# Tuning a minibinder against a restriction-modification specificity protein

The starting design is a helical minibinder of 79 residues, lying against a mostly helical patch on a bacterial type I restriction-modification DNA specificity domain-containing protein. Every structure and binding outcome here is a computer prediction, not a laboratory measurement.

Target sequence: MHYGQMYTHFGIYATEPLKYISEDVAKKSKMAVKNDIVMAVTSENVEDVCKCTAWLGNENIAVSGHTAIIHHNQNAKYLSYYFHTAMFFAQKKRLAHGTKVIEVTPNALNDIVIPLPSLADQERIVSILDRFDALCNDLSRGLPAEIEARRKQYEYYRDKLLSFE

Starting design: MSEEVEKLIKQYAEEKGIKPPEQLILREIAVFIKENFKDNKELILRIVEAAKNSDDEDLREIGEFLEYLVEKGFLELLN

The binder's second helix runs from the target's Y78, Y81 and Y82 past I125, I128 and L129 to F132 and C136. Its third and fourth helices add hydrophobic side chains around the target's F132, L135 and L139. Binder E22 forms a salt bridge with target R124, while binder D56 and D58 pair with target R131. Every replacement is in the binder, and each variant is built on the running best.

## 1. E28→T/L59→I

E28 rests against the target's Y81 and L129, and L59 against its R131, F132 and L135. Is E28→T/L59→I worth keeping? Not especially; predicted binding barely changes, and the starting design stays.

T28 keeps the same neighbors, while I59 loses L135 but remains a hydrophobic partner for F132, which may be enough.

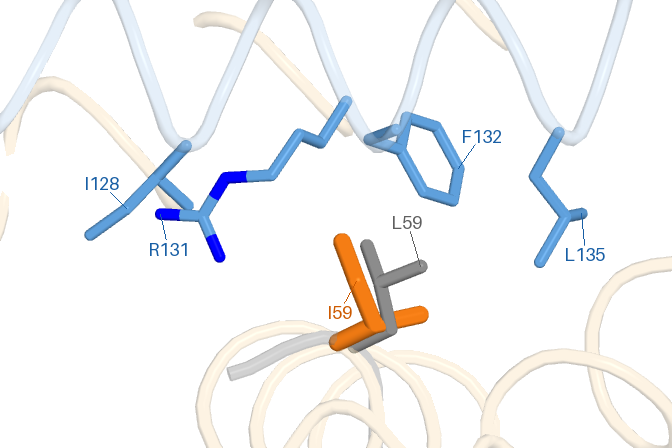
L59→I beside target I128, R131, F132 and L135, with the old side chain gray, the new one orange and the target's residues blue. In every panel, a dashed line is a polar contact in that particular model; the text follows the consensus of the predictions, so the two can differ.

## 2. E22→W/I47→W

E22 pairs with the target's R124, and I47 nestles against its F132, C136 and L139. Does E22→W/I47→W raise, lower or preserve predicted binding? It lowers it sharply, and the pair is dropped.

W22 trades the salt bridge for contact with target D121, R124 and I125. W47 loses F132, and binder I29, F32 and I33 each lose a contact too. A bulky ring may pry the helices away from the target, though either replacement could be responsible.

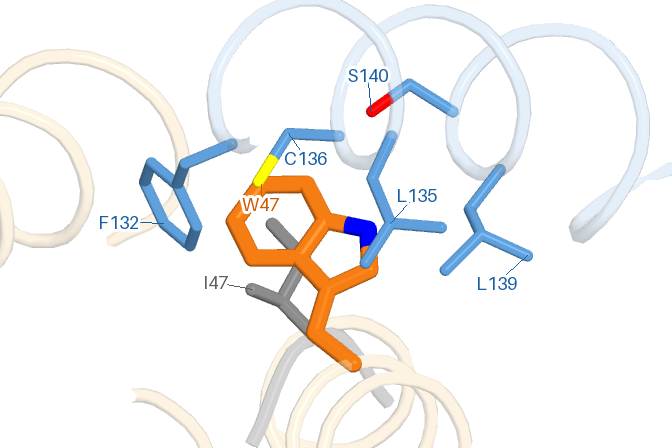
I47→W with target F132, L135, C136, L139 and S140.

## 3. V31→R/F37→R

V31 only grazes the target's H84, and F37 leans on its C136. Does V31→R/F37→R leave modelled affinity intact? Yes, about level, so the starting design remains the running best.

R31 settles against H84, and R37 gives up C136 for a hydrogen bond to target S140. These gains may offset contacts lost by binder I29, F32 and I33.

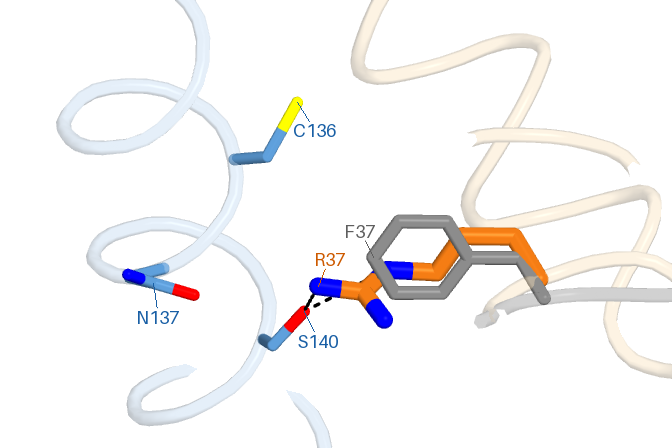
F37→R near target C136, N137 and S140.

## 4. E28→V/V31→P

E28 lies on the target's Y81 and L129, with V31 just brushing its H84. Is E28→V/V31→P enhancing, neutral or detrimental for computed affinity? Enhancing, and this variant becomes the running best.

Both positions keep their neighbors, so the contacts don't explain the gain. Valine may suit this hydrophobic spot better than an acid, although threonine brought no gain in variant 1. Proline may also subtly reshape the helix.

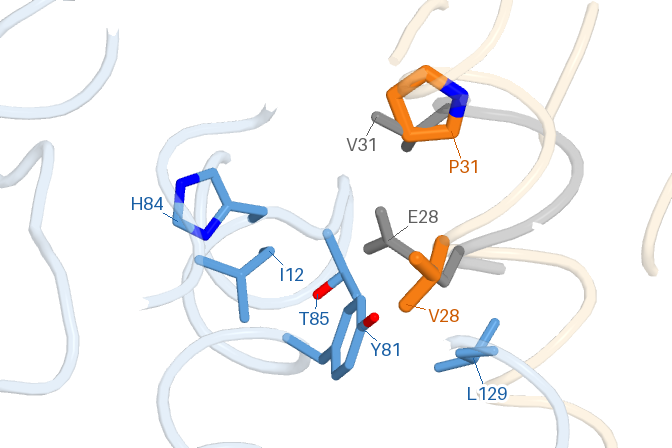
E28→V/V31→P with target I12, Y81, H84, T85 and L129.

## 5. V28→F

V28 touches the target's Y81 and L129. Does V28→F raise predicted binding? It doesn't; binding is flat, and valine stays.

The ring also reaches target Y78, Y82, T85 and I125, but binder L24 shifts from Y78 and Y82 toward P115, P117 and I125. Phenylalanine seems mostly to take over surface that a neighbor already covered.

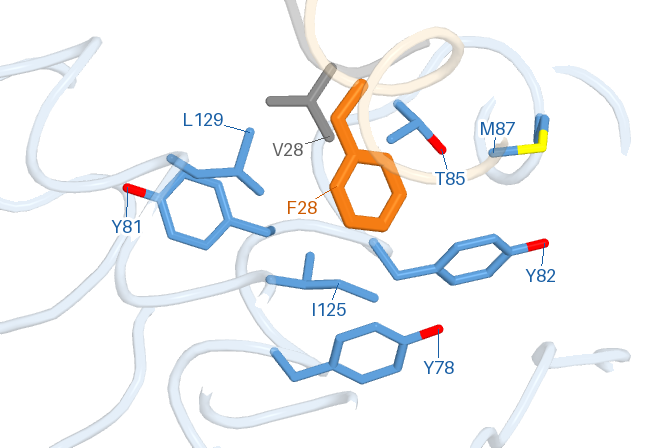
V28→F among target Y78, Y81, Y82, T85, M87, I125 and L129.

## 6. R46→H/I47→W

R46 skims the target's L139 and L143, while I47 meets its F132, C136 and L139. Would R46→H/I47→W be worth adopting? No, predicted binding declines, so the running best stands.

H46 only brushes L139. W47 again loses F132, and binder F37 and L43 lose their hold on target C136, L139 and S140. Both variants with W47 fare worse, which suggests it is too large, although it is never tested alone.

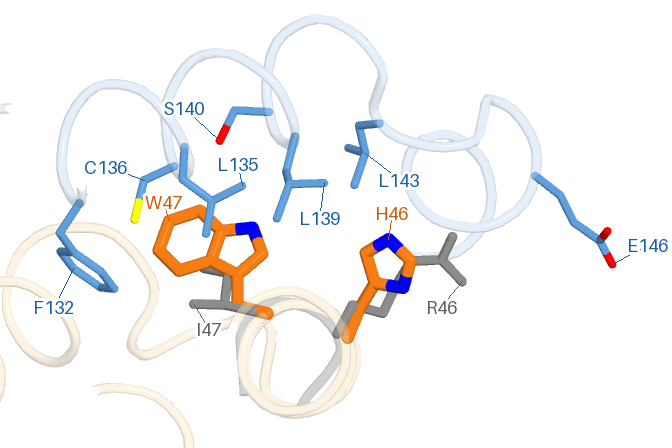
R46→H/I47→W beside target F132, L135, C136, L139, S140, L143 and E146.

## 7. F32→M

F32 covers the target's F132 and C136. Does F32→M raise, lower or preserve modelled binding? It preserves it, and the running best is unchanged.

M32 lets go of C136 but keeps F132, so an aromatic ring appears unnecessary here.

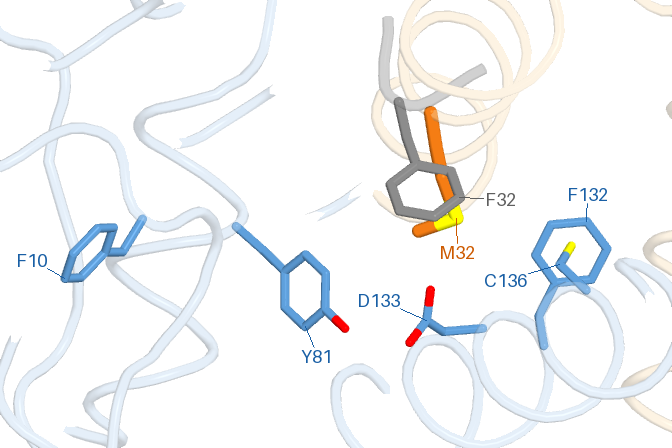
F32→M with target F10, Y81, F132, D133 and C136.

## 8. R46→L

R46 makes only glancing contact with the target's L139 and L143. Does R46→L leave predicted affinity intact? Yes, with no clear gain, so arginine stays.

L46 lies against target E146 and R150, and binder E42 gains a salt bridge to target R151. These peripheral contacts may be too exposed to solvent to add much.

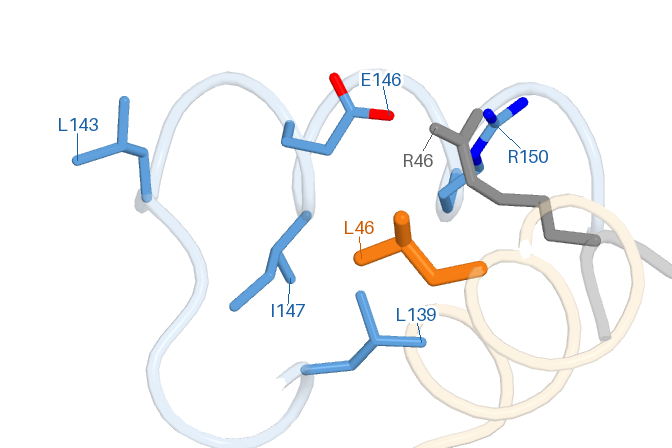
R46→L near target L139, L143, E146, I147 and R150.

## 9. E22→L

E22 forms a salt bridge with the target's R124. How does E22→L affect computed affinity? It is neutral, and is not carried forward.

L22 hardly reaches target R124 and I125. The bridge therefore looks dispensable, and its loss alone is unlikely to explain variant 2.

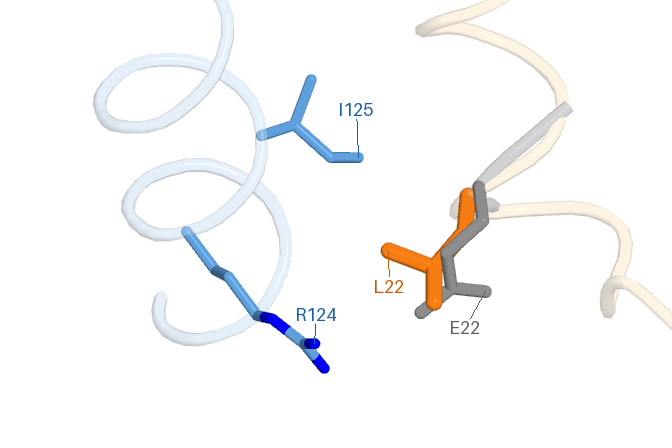
E22→L beside target R124 and I125.

## 10. I29→L

I29 sits against the target's L129 and F132. Does I29→L raise predicted binding? It doesn't; binding holds steady, and isoleucine stays.

L29 keeps F132 and loses L129, while binder R46 moves onto target L143. Either hydrophobic isomer seems to serve F132 adequately.

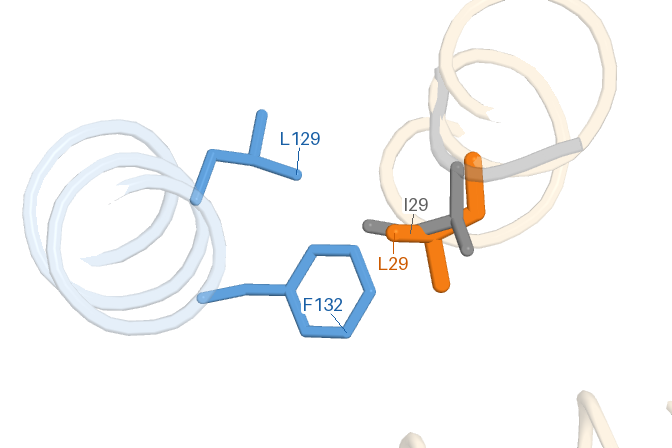
I29→L with target L129 and F132.

## 11. V28→R

V28 contacts the target's Y81 and L129. Would V28→R be worth keeping? Yes, predicted binding improves, and this is the new running best.

R28 keeps both neighbors, adds target H84 and hydrogen-bonds to its backbone. Binder L24 gains target T85, while I29 loses L129. Arginine's long stem can lie on hydrophobic surface while its tip donates a hydrogen bond. That combination probably matters, since bulk alone did not help with phenylalanine.

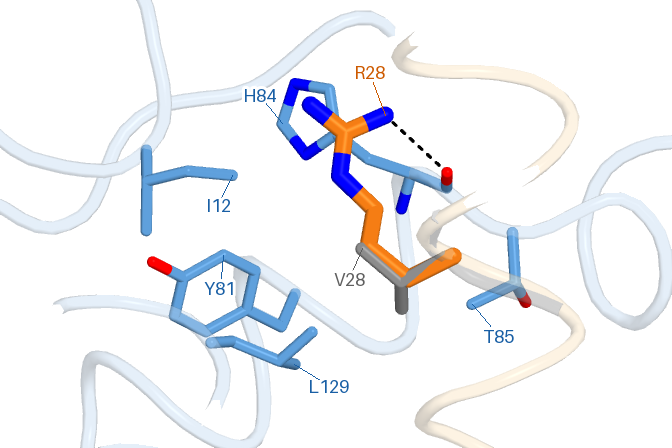
V28→R with target I12, Y81, H84, T85 and L129.

## 12. L24→F/L43→K

L24 rests on the target's Y78, Y82 and T85, and L43 on its L139 and S140. Does L24→F/L43→K raise, lower or preserve predicted binding? It lowers it, and both are discarded.

F24 spreads onto target Y81, I125 and L129, while R28 loses its hydrogen bond to H84. K43 nearly loses touch with its partners. The ring may crowd R28, or lysine may cover L139 poorly; this variant cannot separate the two.

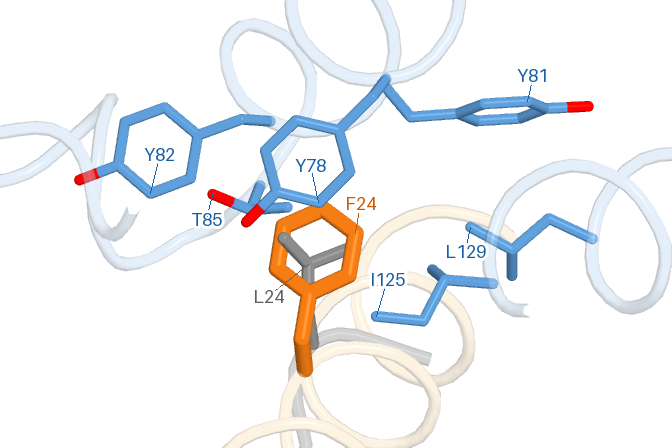
L24→F among target Y78, Y81, Y82, T85, I125 and L129.

## 13. R46→I/L59→Q

R46 grazes the target's L139, and L59 lies against its R131, F132 and L135. Does R46→I/L59→Q leave modelled affinity intact? No, it drops steeply, and the running best stands.

I46 meets target I147 and R150. Q59 hydrogen-bonds to the backbone of target I128 but loses L135, as I59 did without evident harm. Since position 46 tolerated leucine, the likelier cause is a polar amide beside F132, though it is not isolated.

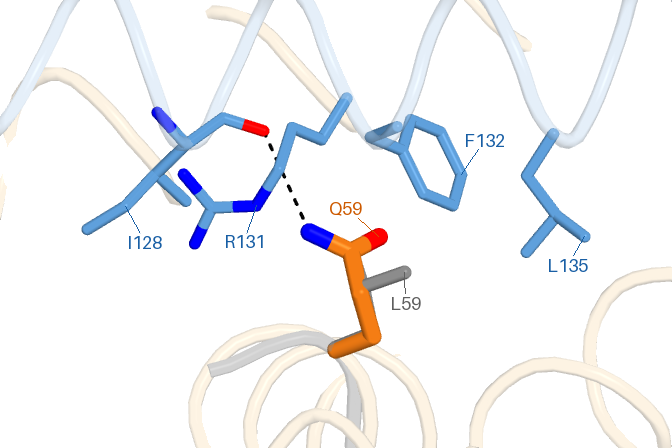
L59→Q beside target I128, R131, F132 and L135, with the old binder laid onto the new pose.

## 14. P21→D

P21 touches the target's P117. Is P21→D enhancing, neutral or detrimental for predicted affinity? Neutral, so proline stays.

D21 forms a salt bridge with target R124 but also approaches the negatively charged D121. Attraction and repulsion may roughly cancel.

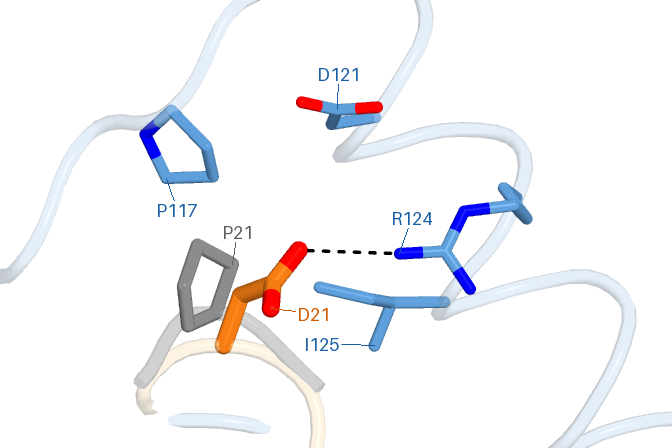
P21→D near target P117, D121, R124 and I125.

## 15. M1→F/D58→N

In the running best, M1 has no consistent target contact, while D58 touches the target's I128 and forms a salt bridge with its R131. Does M1→F/D58→N raise computed binding? It doesn't; it lowers it, and the pair is dropped.

F1 finds no lasting partner either. N58 keeps I128 but loses R131, and binder L59 slips off target L135. The missing charge is the more plausible cause, though the phenylalanine cannot be ruled out.

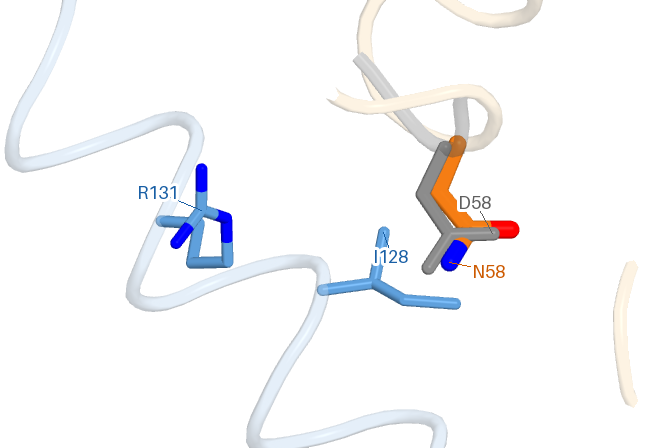
D58→N with target I128 and R131.

## 16. L24→I/R27→E/F32→I/Y68→W

L24 contacts the target's Y78, Y82 and T85, R27 its M87, and F32 its F132, D133 and C136. Y68 has no stable target partner. Is L24→I/R27→E/F32→I/Y68→W worth adopting? Yes, predicted binding improves, and it becomes the running best.

I24 exchanges T85 for Y81. E27 lies along target T85, A86 and M87 and hydrogen-bonds to the backbone of the latter two. I32 keeps its neighbors, and W68 stays off the interface. Binder E6 gains target A86, and P20 gains M87 and P115. A carboxylate suits exposed backbone NH groups, making E27 an appealing explanation, but none of the replacements is tested alone.

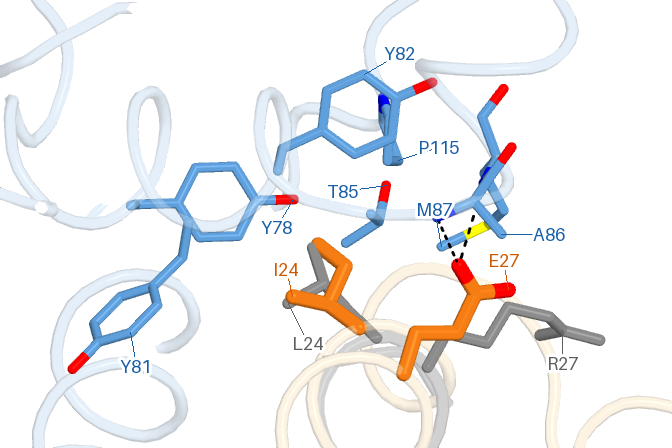
L24→I/R27→E with target Y78, Y81, Y82, T85, A86, M87 and P115.

## What this target wants

Variant 16 is the best design overall, with a confidently modelled interface and far better predicted binding than the start. It carries L24→I/R27→E/E28→R/V31→P/F32→I/Y68→W.

Final design: MSEEVEKLIKQYAEEKGIKPPEQIILERIAPIIKENFKDNKELILRIVEAAKNSDDEDLREIGEFLEWLVEKGFLELLN

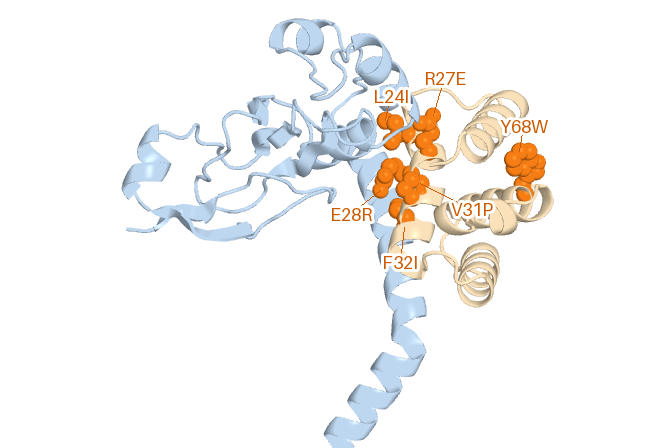
The whole final complex, with the target pale blue, the binder pale orange and the side chains that differ from the start as orange spheres.

The predictions favor a hydrophobic cradle for the target's F132, built from binder positions 29, 32, 33, 47, 59, 62 and 66. Medium-sized nonpolar side chains suit it, and modest swaps at 29, 32 and 59 are tolerated. Alongside it, binder I24 and I25 cover the target's tyrosine cluster and its I125, I128 and L129.

They also favor polar groups that reach the target's backbone from H84 to M87. Arginine at binder position 28 has the clearest support, while glutamate at 27 and proline at 31 arrive only in combination. An acid at 58, facing target R131, looks worth keeping. Binder positions 21, 22 and 46 appear more forgiving.

The choices to avoid, each seen only in a paired variant, are tryptophan at 47 or 22, glutamine at 59, asparagine at 58, phenylalanine at 24 and lysine at 43. Extra contacts alone do not reliably improve predicted binding, especially when they come at a neighbor's expense.